Side-chain edits in a minibinder against an abortive infection family protein

A leucine lay at the heart of a largely helical site on the target, an abortive infection family protein from Parabacteroides. A minibinder of 69 residues laid two helices across this site.

Target sequence: MEKLKKLIEQYKYWSKLSVFIERIEMNLAVDFSISMENTKSLLEAVGKEICKYHGKELVKRSTVQGIVKNAFSAMGYSNDHYAIQISTALGTIAQHVATIRNQIGTNSHGKTLDQLEERNNLIDEVSRDLLIDSTELTCCFLIRMFENQRIEKVLEEKKSKLEYFEAADFNEYWDDQYGEFTMAEYSYSASEILYNVDEEAFLKEYKNFKENSDDKN

Starting binder sequence: SQERKQKFASALLLFLSLFVKLSRRFGFDEEGEEFLEEFAKKIIKILSHILPDEELKKAIKEIRKILKQ

Predicted complex (target, then binder):
Amino acid sequence: MEKLKKLIEQYKYWSKLSVFIERIEMNLAVDFSISMENTKSLLEAVGKEICKYHGKELVKRSTVQGIVKNAFSAMGYSNDHYAIQISTALGTIAQHVATIRNQIGTNSHGKTLDQLEERNNLIDEVSRDLLIDSTELTCCFLIRMFENQRIEKVLEEKKSKLEYFEAADFNEYWDDQYGEFTMAEYSYSASEILYNVDEEAFLKEYKNFKENSDDKN
Amino acid sequence: SQERKQKFASALLLFLSLFVKLSRRFGFDEEGEEFLEEFAKKIIKILSHILPDEELKKAIKEIRKILKQ
């Protein structure tokens, strides 16, 4: 799961997923049922975190399909056919891996036990690898979508904030009242200090200034 | 059963197709494209063991078409 490991190094918010990744990888050869259980736990952790961030509740009995669908919906993609199709396909892959292991004994007719075992072991191994890769791909996609939305919201918040240079009339007014503060060779205007130290107070005083100015005009 | 094998093959192709489309729509990097190519190779490997030759040839052609998009 190297792609997912690199991704959580890039986005430290997801560093807690490493425990599930470690359990998956440690048990691939020893006991795949543990690895398979942890793939579900990994998807659940990703889906729950996305839903938590957006304030969306998950049902108690979340299937893999339900977790993926709700994560897409929480990010605003409830009407996109991709979310429904991905969740359905991933559920089909997972169900098929579980079913292949149950079918080992049913297809013995016309072949020796050794030939049947060898073919079934190869199919089982590649099918397990595909489930792990499918899980990793889904997690990486969900995390990248989530982080891209977070970055966009942060940029929109910064853009919607009043910039210091946009309040030039207020800055001049405020500096005329309170002057300049000097520490050693460093000097700062009162408006700069207010903006950077207490932006809420800056906005409050700016609004008061604009109201009084508009009234006199 | 053959029906189950065909359902599984269809799910793998759909999964690959969806993530190729999503990768391009949302601008995933070259590392993501390499992963999808490696994933497609594993799909071909499993399908070579479960599908008849005629269906396998159709599936490989479809995979190449998906990756070319």

The leucine was target L137, with nonpolar L130 and F141 and charged D133 and R144 along the same stretch of helix. All structures and binding changes were computed by a model, not measured. Each design edited the reference, meaning the best binder so far.

Design 1. Two edits, F to Y at position 26 and F to Q at position 39, were predicted to be highly damaging. Binder Y26 kept target F141 but lost Y77. Binder Q39 formed a hydrogen bond to target D133 but gave up the old ring's contacts with L130 and S134. A polar bond was probably poor compensation for lost packing, although neither edit was tested alone. The starting binder remained the reference.

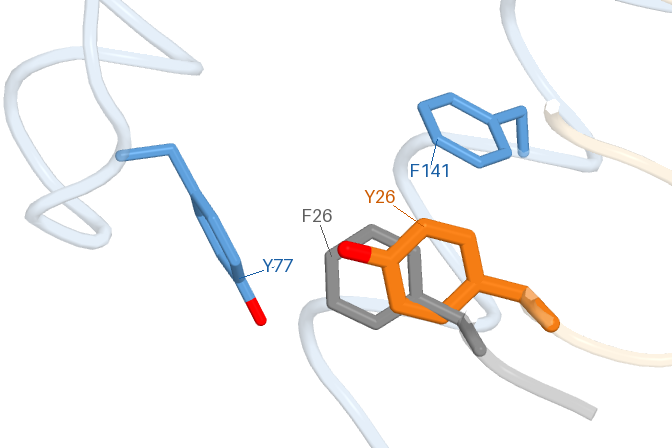
F to Y at position 26, with the old side chain gray, the new one orange, and target Y77 and F141 blue. Each close-up shows one of several predicted models, with close polar atoms joined by dashes; a bond that most other predictions lack is treated as absent in the text.

Design 2. The combination of R to E at position 4, F to T at position 19 and R to F at position 25 was predicted to be tolerated. Position 4 let go of target H96 and T99, and position 25 lost its salt bridge to target D80. The small binder T19 still reached target L137 and F141, but not I86 or T138. The lost contacts may have mattered little, or been offset by new ones elsewhere. The reference stood.

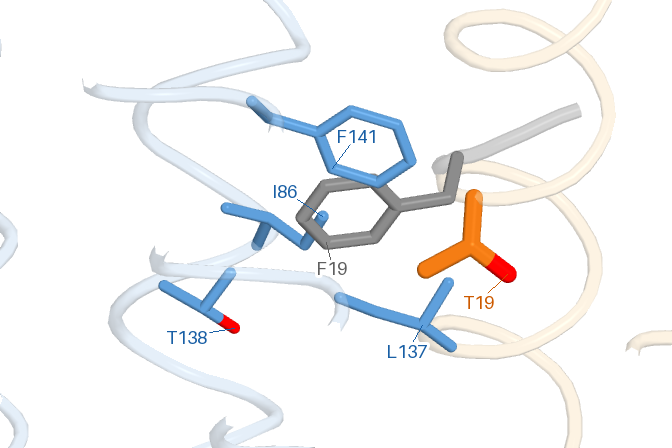
F to T at position 19, with target I86, L137, T138 and F141.

Design 3. Changing L to W at position 36 was predicted to be harmless. Tryptophan rested against target L137 just as leucine had, so its larger nonpolar surface found no additional partner. The edit was not kept.

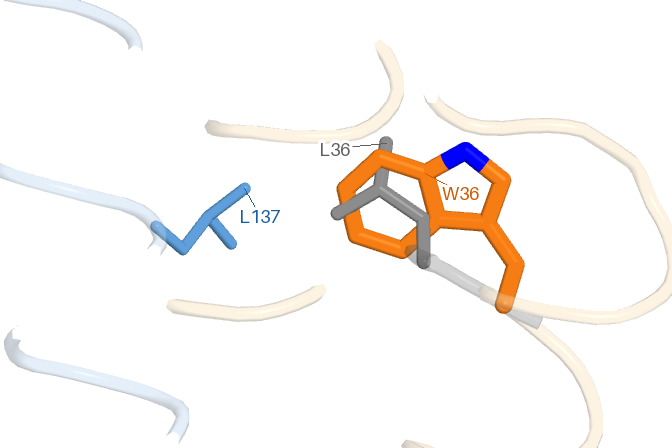
L to W at position 36, beside target L137.

Design 4. With H to W at position 49, predicted binding was essentially unchanged. The larger ring retained target L122 and I123 and added I104 and V126. However, binder I46 lost target I123 and L130, suggesting that packing had been redistributed rather than improved. Histidine stayed.

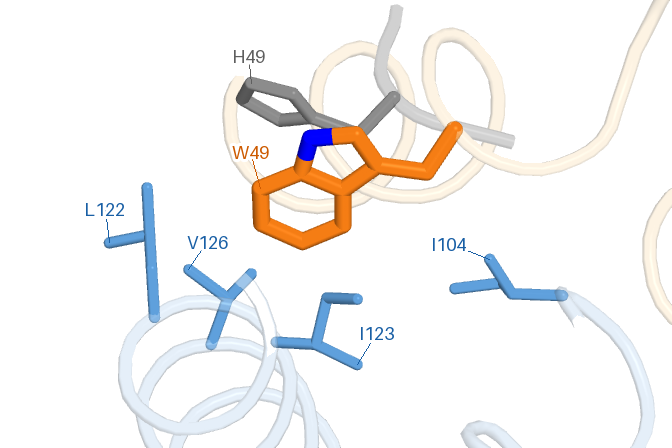
H to W at position 49, with target I104, L122, I123 and V126.

Design 5. Together, F to M at position 19, F to H at position 28 and F to M at position 35 were predicted to be helpful. Binder M19 kept target I86 and L137 while losing T138 and F141, and binder H28 also left target F141. Binder M35 exchanged target D133 for C140, retaining K3, E136 and L137. Flexible methionines may have fitted around the target leucine more easily than rigid rings, but no single edit could be credited. This design became the reference.

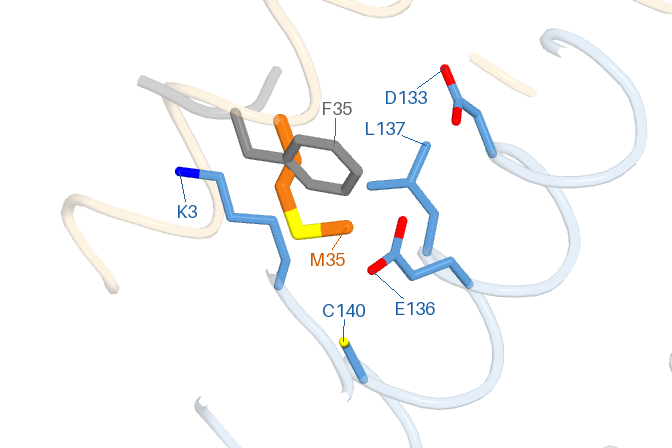
F to M at position 35, with target K3, D133, E136, L137 and C140.

Design 6. The single edit F to L at position 8 was predicted to be harmful. Phenylalanine had lain against both target I93 and H96, whereas leucine held only H96. Since both side chains are nonpolar, the difference probably lay in the ring's reach and shape. The edit was discarded.

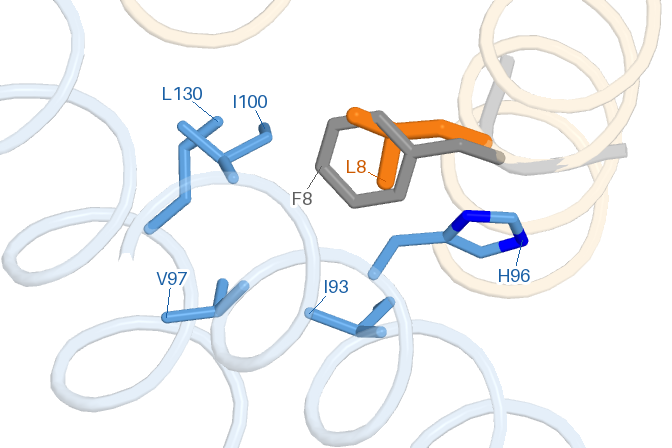
F to L at position 8, near target I93, H96 and V97.

Design 7. Changing R to E at position 25, E to S at position 31 and E to Y at position 38 was predicted to be damaging. Position 25 lost a hydrogen bond to target Y82, and position 31 lost glancing contacts with target K3, K6 and R144. Position 38, previously without a steady partner, only grazed target D133. Removing an acid near those basic residues may have contributed, as may the lost hydrogen bond. Design 5 remained the reference.

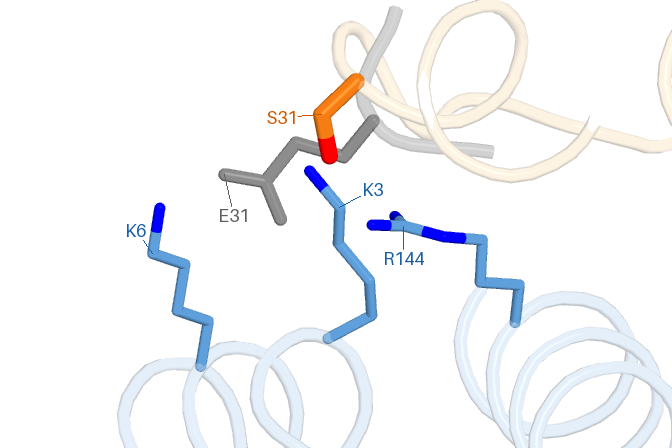
E to S at position 31, with target K3, K6 and R144.

Design 8. Shortening L to A at position 22 was predicted to be tolerated. Alanine lost target I86 but still met Y82 and F141. Binder K21 and F26 gained contact with target Y82, perhaps making up for the missing bulk. The edit was not carried forward.

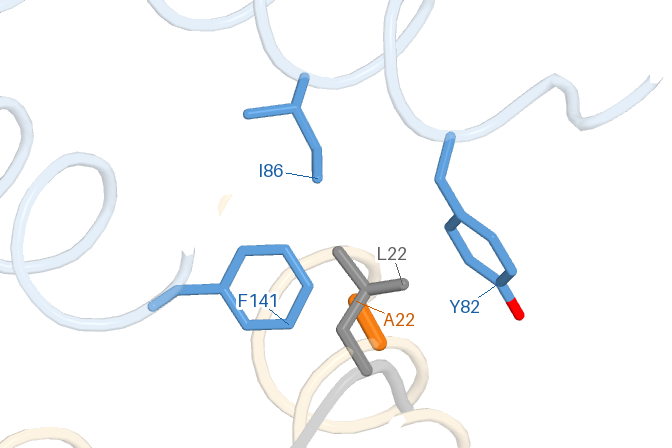
L to A at position 22, with target Y82, I86 and F141.

Design 9. Pairing E to W at position 31 with F to N at position 39 was predicted to be very harmful. Binder W31 settled against target K3, C140 and R144, where glutamate had made only light contact. Binder N39, however, lost target L137 and merely brushed L130, D133 and S134. As in design 1, a polar amide at position 39 accompanied a large loss, implicating the missing ring without isolating it. Both edits were dropped.

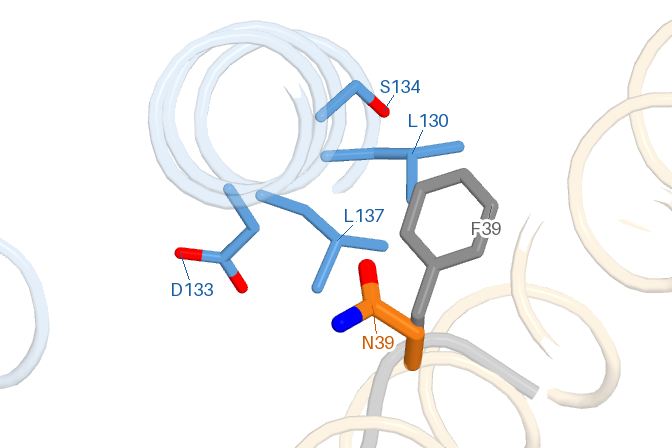
F to N at position 39, with target L130, D133, S134 and L137.

Design 10. The edit F to D at position 8 was predicted to be severely damaging. Aspartate gained a hydrogen bond to target H96 but, like leucine, lost I93. Placing a charge beside this nonpolar surface plausibly added a cost for shedding water to the cost of lost packing. The reference kept its phenylalanine.

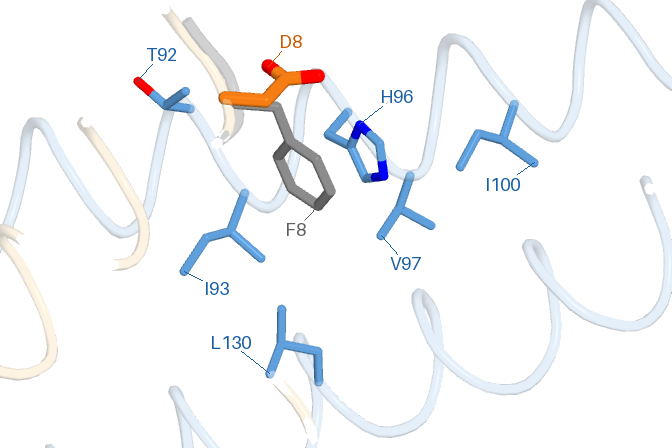
F to D at position 8, near target T92, I93, H96 and V97.

Design 11. Combining K to P at position 5 with D to F at position 29 was predicted to be advantageous. In the binder's loop, F29 gave up aspartate's salt bridge to target R144 but still lay against that residue and also reached F141. Covering more nonpolar surface was a plausible cause. Position 5 had no lasting target contact before or after, though an effect of proline on the binder's helix could not be excluded. This design became the reference.

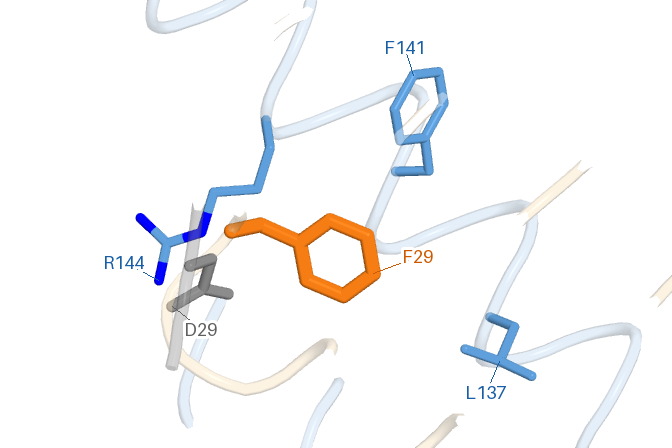
D to F at position 29, with target L137, F141 and R144.

Design 12. Three edits, L to T at position 12, L to Y at position 36 and F to Y at position 39, were predicted to be harmless. Binder T12 kept target I93 but lost L130, while binder Y36 still met target L137. Binder Y39 preserved all of phenylalanine's partners and added a hydrogen bond to target S134. Position 39 thus appeared to accept a polar group provided the ring remained. The reference did not change.

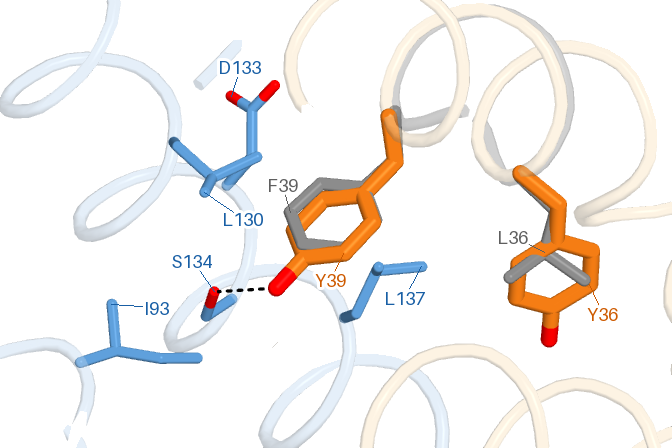
F to Y at position 39 and L to Y at position 36, near target L130, D133, S134 and L137.

Design 13. The pair M to Y at position 19 and L to E at position 36 was predicted to be strongly harmful. Binder Y19 touched target L137 and F141 as methionine had, but binder E36 lost leucine's hold on target L137. Because tryptophan and tyrosine had been tolerated at position 36, the charge was the likelier cause, although a poor fit at position 19 remained possible. Neither edit was kept.

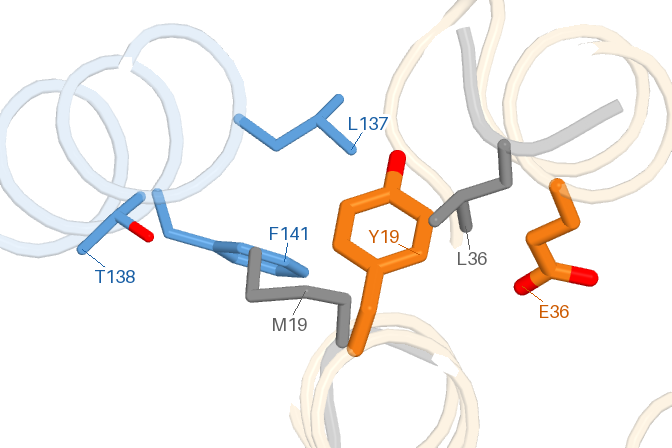
M to Y at position 19 and L to E at position 36, with target L137, T138 and F141.

Design 14. Changing E to D at position 34 was predicted to be helpful. The shorter acid lost its salt bridge to target K3 and only skimmed that residue. Elsewhere, binder F26 traded target Y77 for R144 and N148. These contacts did not clearly explain the gain. This design became the reference.

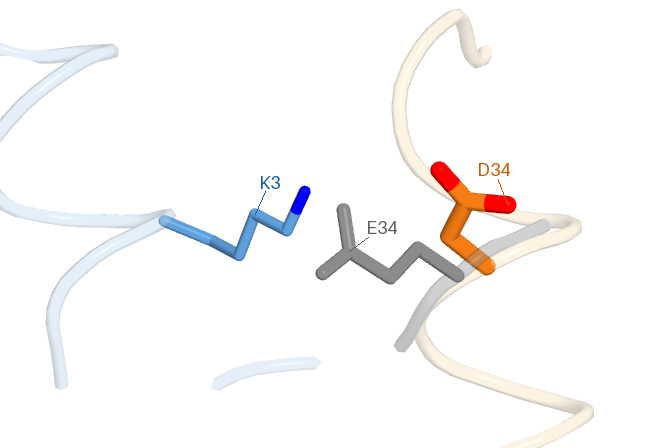
E to D at position 34, beside target K3.

Design 15. Trimming F to A at position 26 was predicted to be tolerated. Alanine kept target F141 and M145 but lost R144 and N148, while binder H28 gained a hydrogen bond to target N148. The ring seemed dispensable in this setting, but its removal brought no advantage and was not adopted.

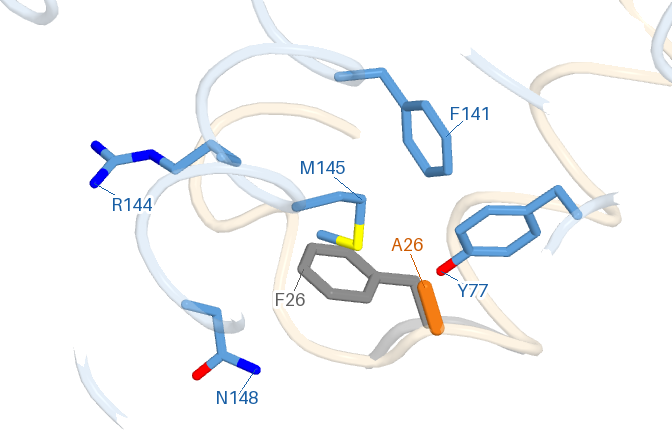
F to A at position 26, with target Y77, F141, R144, M145 and N148.

Design 14 was the best overall, with a confidently modelled interface and far better predicted binding than the start. It carried binder M19, H28 and M35 from design 5, P5 and F29 from design 11, and its own D34.

Final binder sequence: SQERPQKFASALLLFLSLMVKLSRRFGHFEEGEDMLEEFAKKIIKILSHILPDEELKKAIKEIRKILKQ

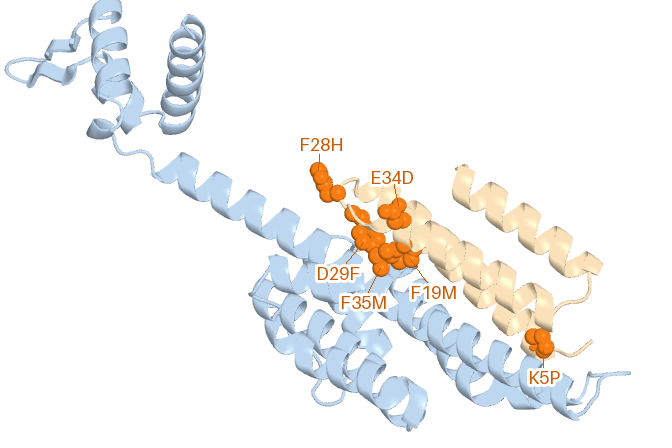
The final complex, with the target pale blue, the binder pale orange and side chains that differ from the start as orange spheres.

For this target, the predictions favored aromatic rings at binder position 8, against target I93 and H96, and at position 39, against target L130, D133, S134 and L137. They also favored a bulky, uncharged side chain at position 36, over target L137. Only position 8 had its requirement shown by single edits. Binder F15 made broad contact with the target's nonpolar surface but was never varied.

The favored combinations included methionines at binder positions 19 and 35, flanking target L137, and phenylalanine at position 29 near target F141. Aspartate was preferred to glutamate at position 34, while positions 22 and 26 each accepted alanine, and extra bulk at 36 or 49 added nothing. The predictions argued against removing the ring at position 8 or 39 and against placing an acid at 8 or 36, even where the replacement offered a new hydrogen bond.